# A minibinder against a bacterial methylated-DNA–protein-cysteine methyltransferase

The starting design was a helical minibinder of 75 residues, modelled against methylated-DNA–protein-cysteine methyltransferase, a DNA repair protein. All structures and binding effects described here were computed, not measured.

Target sequence: MKKRFSYQTKIGNIYITEDKSSIVGINFKKPLTPAEEVETLLMREAFTQIEEYLAGRRKEFRLPLKPKGTYFQEKVWEELQKIPYGHTVSYKEIAQAIGQPKAMRAVGQANNKNNIAICIPCHRVISADGKLSGYAGGVKVKQFLLDLEREVIKKEGIKNAI

Starting binder: MKLTKEEAEKELIEFFKQYKEAELEIQARLIIHLFEEQGKRSGKSIREVYQENKEIIKEYDPKLLEIFEEELKRR

This is the structural model for those sequences.
Amino acid sequence: MKKRFSYQTKIGNIYITEDKSSIVGINFKKPLTPAEEVETLLMREAFTQIEEYLAGRRKEFRLPLKPKGTYFQEKVWEELQKIPYGHTVSYKEIAQAIGQPKAMRAVGQANNKNNIAICIPCHRVISADGKLSGYAGGVKVKQFLLDLEREVIKKEGIKNAI
Amino acid sequence: MKLTKEEAEKELIEFFKQYKEAELEIQARLIIHLFEEQGKRSGKSIREVYQENKEIIKEYDPKLLEIFEEELKRR
């Protein structure tokens, strides 16, 4: 049986879903799939890491993530996880990386359907013109996460130049 | 109502049943959370809870014990 619990963060409520000792969902809206409403130790660890990230103290997540989707979706989500903290790529670049350069629209749909928000960094994919769209938590959350990462990198650059 | 030593040991054994397929670094970090909760319920520090359960962890997997000590130092 899947297990689920909700947490409040400064970007809104998140719902963490666990299955067989892995994180299978981090969502901004309560999923419709059935789950036992219980907090687990793994969810507390995931929430701890998310809070550290939102505070600008964490750049990488160390969690057992198992997003489930179609073969195409999982290929897209795998490529998203290669995008470094503080960097962005275009939907076209992701389509090229998975060997389907004409599939930009489908990549955008897969990006928007990311099961594990934040930890799989779908917020780091933007259109080539810089426009923000297609984020499960909405454009305001996407912009917040991008600004957070940018500000952390900027501050580290200033400190390292001393 | 205080958590007894026997109850705490049972919780740790059930933890191993649930998470034995997870990587050891994950298990270690989760055990830290478990011991923090147990400490609150028993009036003990995390170190006291650890010392009381150290042999159970060692019997389960000596490598996990080493990894746990490394993770604990990061706190």

The binder docked through its first two helices. From helix 1, Phe15 lay against target Leu41 and Gln18 made a backbone hydrogen bond with target Ser21. Tyr19 hydrogen-bonded to target Glu18 and rested on target Ser21 and Leu42.

From helix 2, Ile26 met target Pro64, Leu30 covered target Leu41, Leu42 and Glu45, and Leu34 leaned on target Leu41. Arg29 and His33 engaged target Glu45, and Glu37 formed a salt bridge with target Arg44. Below, residues belong to the binder unless marked as the target's.

## Round 1: isoleucine 26 to alanine

Isoleucine 26 to alanine was expected to weaken binding. Ile26 had packed against target Pro64, and the variant could not be placed reliably. Alanine's methyl group was probably too short to cover the proline ring.

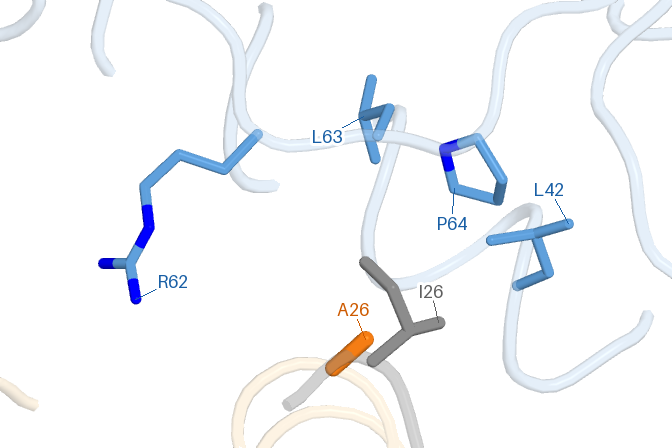
Isoleucine 26 to alanine near target Leu42 and Pro64, with the old side chain gray, the new one orange and target residues blue. Only one of the repeated predictions is pictured each time, with dashes for its possible hydrogen bonds; only those that persist from model to model count as bonds in the text.

## Round 2: arginine 29 to lysine, leucine 30 to phenylalanine

With arginine 29 to lysine and leucine 30 to phenylalanine, interaction was predicted to be strongly disfavoured. No trustworthy docking emerged. Arg29 had bridged to target Glu45 and hydrogen-bonded to the backbone of target Arg62. Lysine keeps the charge but offers fewer hydrogen bonds, while phenylalanine may have crowded the target leucines. Either could have been responsible.

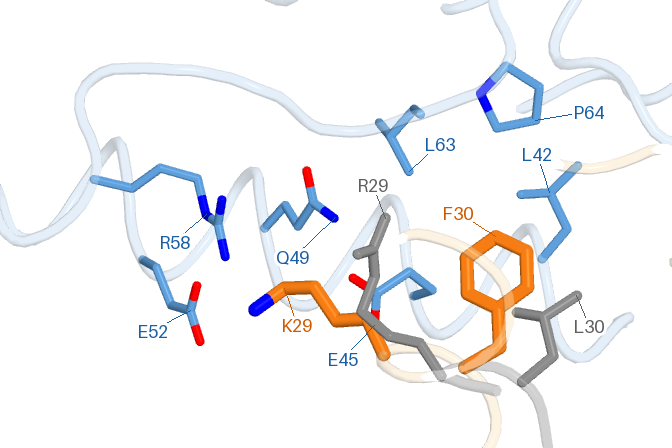
Arginine 29 to lysine and leucine 30 to phenylalanine near target Leu42, Glu45 and Glu52.

## Round 3: leucine 30 to phenylalanine, glutamate 37 to lysine, glutamate 71 to aspartate

Model output for leucine 30 to phenylalanine, glutamate 37 to lysine and glutamate 71 to aspartate showed severely impaired binding. The placement was again uncertain. Lys37 replaced the partner of target Arg44 with a like charge, whereas Glu71 had only grazed target Arg62. Phe30 recurred as a suspect but was not tested alone.

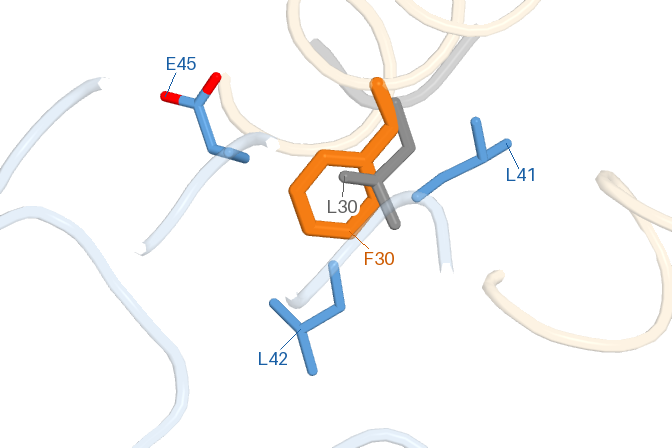
Leucine 30 to phenylalanine beside target Leu41, Leu42 and Glu45.

## Round 4: isoleucine 26 to valine, leucine 34 to tyrosine

Isoleucine 26 to valine with leucine 34 to tyrosine was expected to weaken binding greatly. The complex had no dependable arrangement. Valine shortened the side chain facing target Pro64, and tyrosine brought a large, polar-tipped ring to the position facing target Leu41, so both hydrophobic contacts may have suffered.

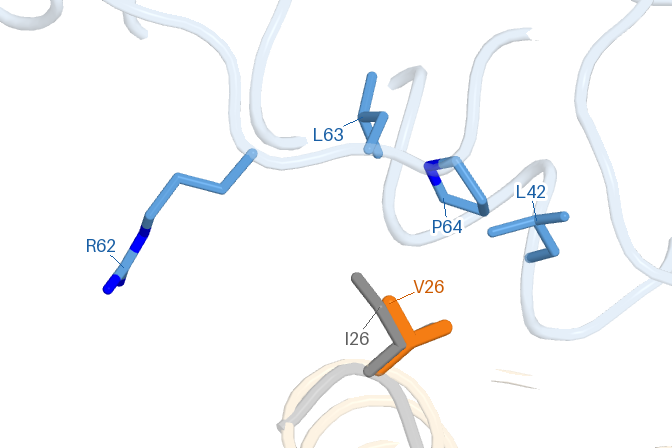
Isoleucine 26 to valine near target Leu42 and Pro64, with the variant overlaid on the earlier pose.

## Round 5: leucine 30 to valine, leucine 34 to valine, glutamate 71 to arginine

Under leucine 30 to valine, leucine 34 to valine and glutamate 71 to arginine, the modelled interaction was heavily disfavoured. The binder found no convincing position. Both leucines had covered target Leu41, and valine is shorter and less suited to helices. Arg71 may also have repelled target Arg62.

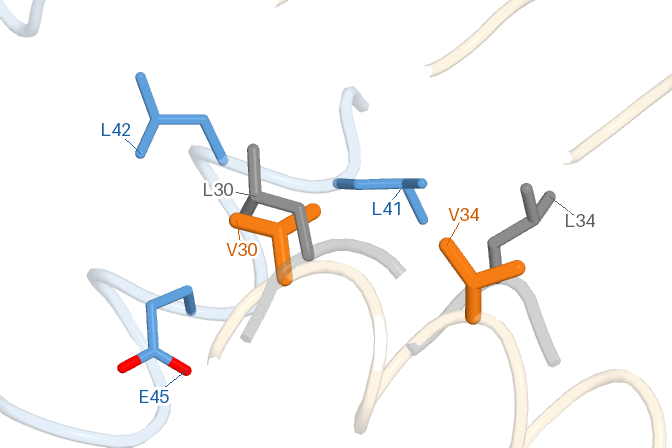
Leucines 30 and 34 to valine beside target Leu41, Leu42 and Glu45.

## Round 6: tyrosine 19 to leucine, isoleucine 26 to tyrosine

For tyrosine 19 to leucine with isoleucine 26 to tyrosine, the model indicated badly impaired binding. It could not settle on a docking. Leu19 lacked a hydroxyl to offer target Glu18, and Tyr26 may have been too bulky beside target Pro64.

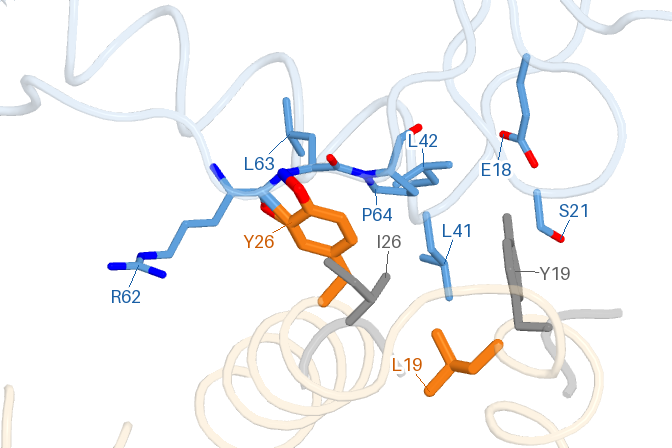
Tyrosine 19 to leucine and isoleucine 26 to tyrosine near target Glu18, Ser21, Leu42 and Pro64.

## Round 7: phenylalanine 15 to tyrosine

Phenylalanine 15 to tyrosine was expected to weaken binding. Phe15 had packed on target Leu41, but Tyr15 only brushed it, suggesting that the hydroxyl-tipped ring fitted poorly. A new salt bridge from Glu23 to target Arg62 did not compensate. The starting design remained the running best.

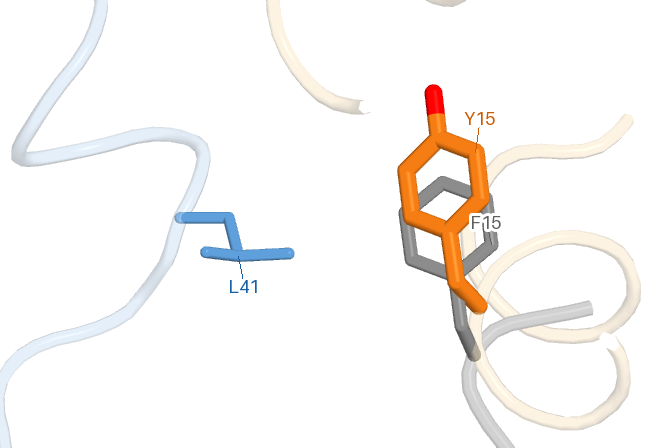
Phenylalanine 15 to tyrosine beside target Leu41.

## Round 8: glutamate 37 to serine, aspartate 61 to asparagine

With glutamate 37 to serine and aspartate 61 to asparagine, interaction was predicted to be favoured. This became the running best. Ser37 gave up the salt bridge and scarcely reached target Arg44, while position 61 had no lasting target contact in either form. The contacts did not explain the gain, but the bridge appeared dispensable.

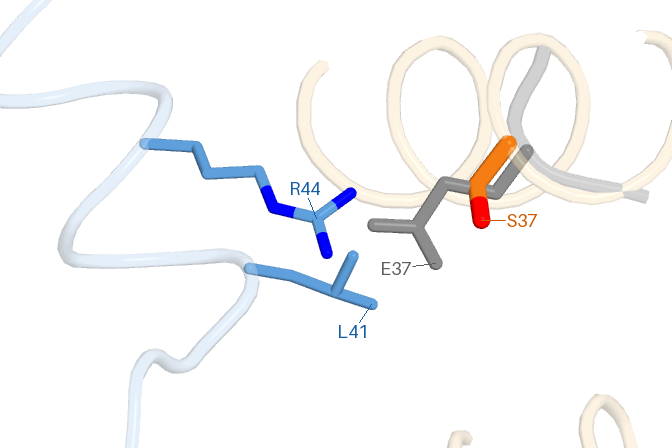
Glutamate 37 to serine near target Leu41 and Arg44.

## Round 9: leucine 34 to arginine, arginine 74 to threonine, arginine 75 to tyrosine

Model output for leucine 34 to arginine, arginine 74 to threonine and arginine 75 to tyrosine showed sharply impaired binding. No reliable complex formed. Arg74 had sat near the like-charged target Arg62, and Arg75 had skimmed target Glu45 and Thr48. Replacing Leu34 with a charge beside hydrophobic target Leu41 was the likeliest cause, though it was not isolated.

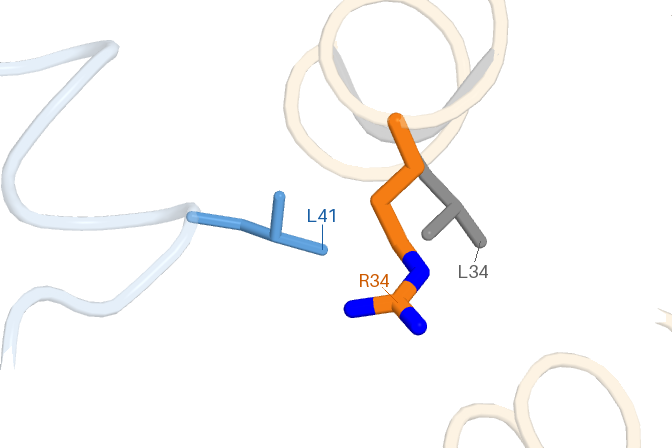
Leucine 34 to arginine beside target Leu41, with the variant overlaid on the earlier pose.

## Round 10: isoleucine 26 to leucine

Isoleucine 26 to leucine was expected to strengthen binding greatly. It became the running best. Both residues packed on target Pro64, so the contacts alone did not explain the size of the gain. Leucine branches farther from the backbone and favours helices, which may have improved the fit. Meanwhile, Gln18 exchanged its backbone hydrogen bond with target Ser21 for a side-chain one, and Tyr19 lost its bond to target Glu18.

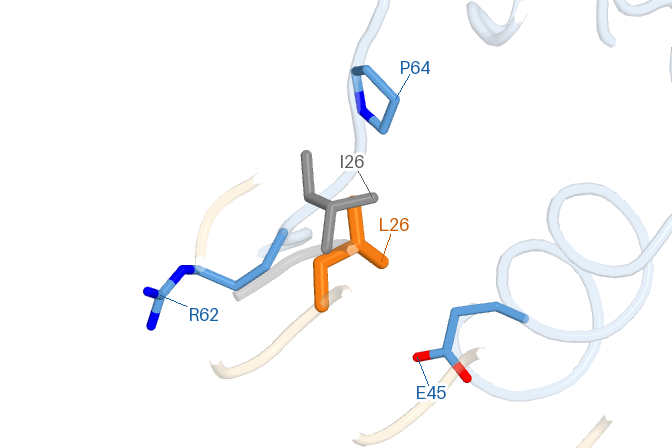
Isoleucine 26 to leucine near target Glu45, Arg62 and Pro64.

## Round 11: glutamate 14 to glutamine, lysine 20 to glycine

Under glutamate 14 to glutamine and lysine 20 to glycine, the modelled interaction was essentially unaffected. Neither position held a steady target contact before or after. Tyr19 regained its bond to target Glu18 and packed on target Leu42, without clear benefit. The pair was not kept.

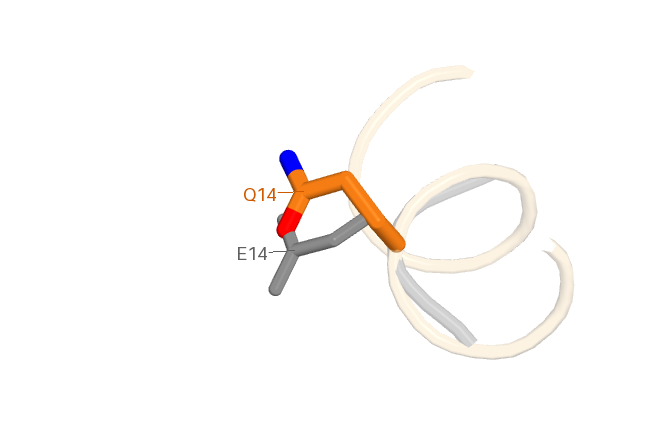
Glutamate 14 to glutamine, with no target residue near enough to draw.

## Round 12: glutamine 51 to glutamate

For glutamine 51 to glutamate, the model indicated roughly unaltered binding. This helix 3 position did not engage the target with either side chain, so the new charge probably mattered little. The running best stood.

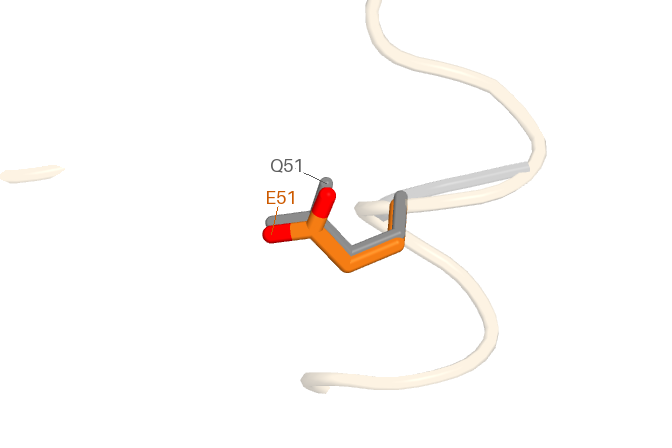
Glutamine 51 to glutamate, with no target residue close enough to show.

## Round 13: glutamine 18 to glutamate, alanine 22 to leucine

Glutamine 18 to glutamate with alanine 22 to leucine was expected to strengthen binding. Both were carried forward. Binder Glu18 kept the hydrogen bond to target Ser21 and added a backbone one, despite lying near the like-charged target Glu18. Leu22 reached from its loop to target Pro64, which alanine had not engaged.

Tyr19 also re-engaged target Glu18 and Leu42, and Leu26 picked up target Glu45. Better hydrogen bonding and fuller cover of the proline were both plausible causes.

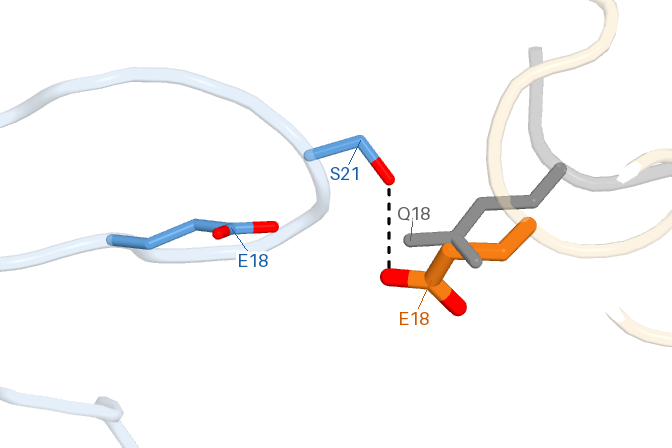
Glutamine 18 to glutamate beside target Glu18 and Ser21.

## Round 14: leucine 30 to isoleucine, serine 37 to tyrosine

With leucine 30 to isoleucine and serine 37 to tyrosine, interaction was predicted to be disfavoured. Ile30 kept target Leu41 and Glu45 but lost target Leu42, and Tyr37 found no steady partner. Phe15, Tyr19 and Leu26 also lost contacts with target Leu41, Glu18 and Pro64, respectively, suggesting that the whole binder had shifted. The pair was dropped.

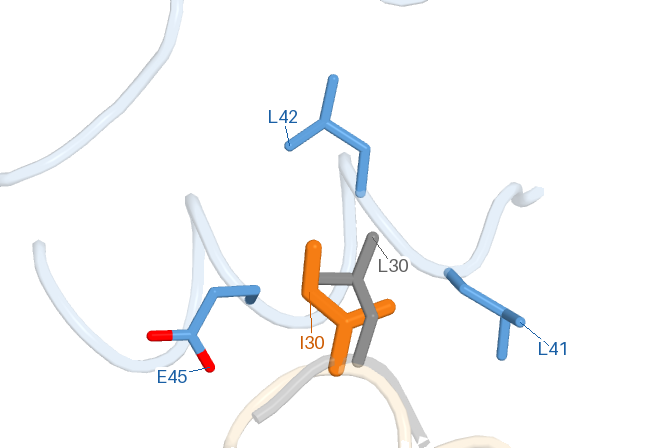
Leucine 30 to isoleucine beside target Leu41, Leu42 and Glu45.

## Round 15: phenylalanine 15 to threonine, lysine 20 to glycine, glutamate 21 to histidine

Model output for phenylalanine 15 to threonine, lysine 20 to glycine and glutamate 21 to histidine showed improved binding. This became the running best. Thr15 still packed on target Leu41, so a ring was not required. Gly20 stayed clear of the target, and His21 newly grazed target Ser21. These small differences did not reveal which mutation helped.

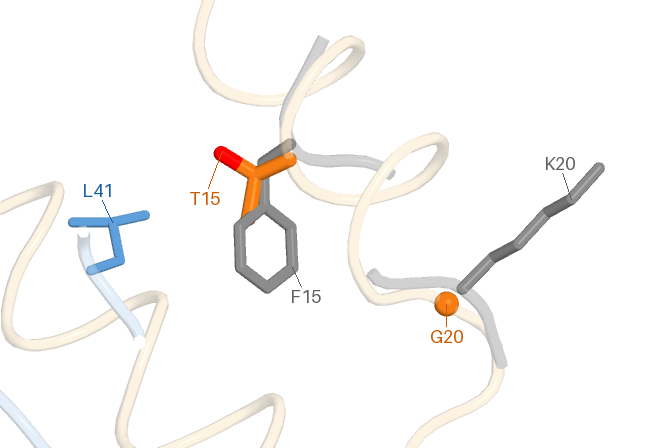
Phenylalanine 15 to threonine and lysine 20 to glycine, with target Leu41.

## Round 16: arginine 74 to lysine

Arginine 74 to lysine was expected to leave binding about the same. By then Arg74 had no persistent target contact, and lysine, with the same charge, made none either. The mutation was not kept.

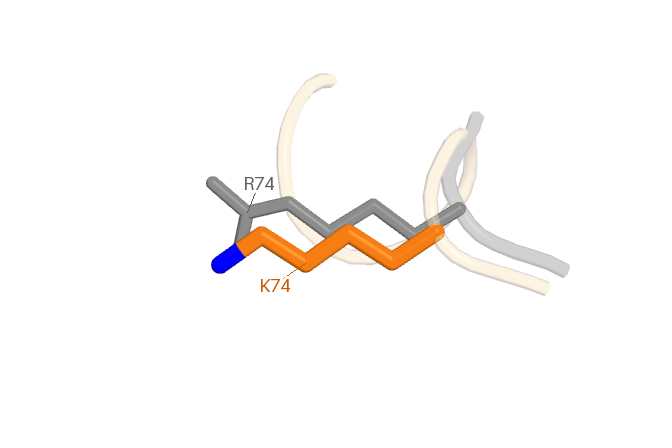
Arginine 74 to lysine, with no target residue near enough to draw.

## Round 17: glutamate 59 to asparagine

Under glutamate 59 to asparagine, the modelled interaction was largely unaffected. Neither side chain engaged the target from helix 3, which probably explained the tolerance. The running best stood.

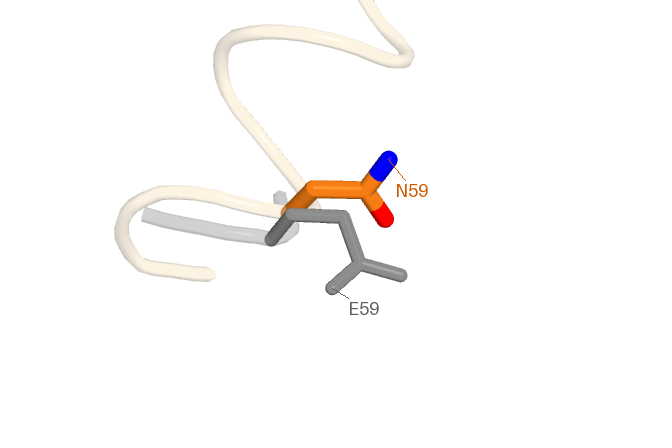
Glutamate 59 to asparagine, with no target residue close enough to show.

## The final design

The best design overall came from round 15 and carried Thr15, Glu18, Gly20, His21, Leu22, Leu26, Ser37 and Asn61. Its interface was modelled with confidence, and its predicted binding was far better than at the start.

Final binder: MKLTKEEAEKELIETFKEYGHLELELQARLIIHLFESQGKRSGKSIREVYQENKEIIKEYNPKLLEIFEEELKRR

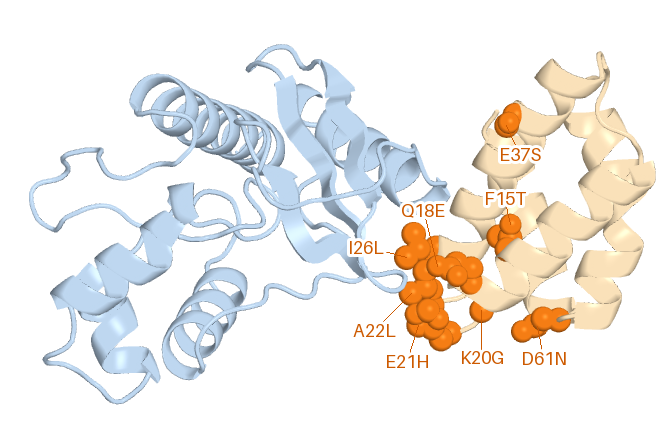
The final complex, with the target pale blue, the binder pale orange and side chains that differ from the start as orange spheres.

## What this target wants

The predictions favoured a leucine-rich face: Leu30 and Leu34 over the target's Leu41 region, and Leu22 and Leu26 on target Pro64. Position 26 gave the clearest evidence, with leucine far ahead of isoleucine and alanine behind it. At position 15, threonine or phenylalanine could pack on target Leu41.

Polar contacts surrounded this face. Binder Glu18 hydrogen-bonded to target Ser21, and Tyr19 to target Glu18. Arg29 formed salt bridges with target Glu45 and Glu52, His33 hydrogen-bonded to target Glu45, and Glu25 paired with target Arg62. A small serine sufficed at position 37.

The predictions argued against alanine at 26 and tyrosine at 15. They also disfavoured aromatic or β-branched replacements at 30 and 34, and arginine at 34, although these appeared only alongside other mutations. Single changes away from the interface, at 51, 59 and 74, made little predicted difference.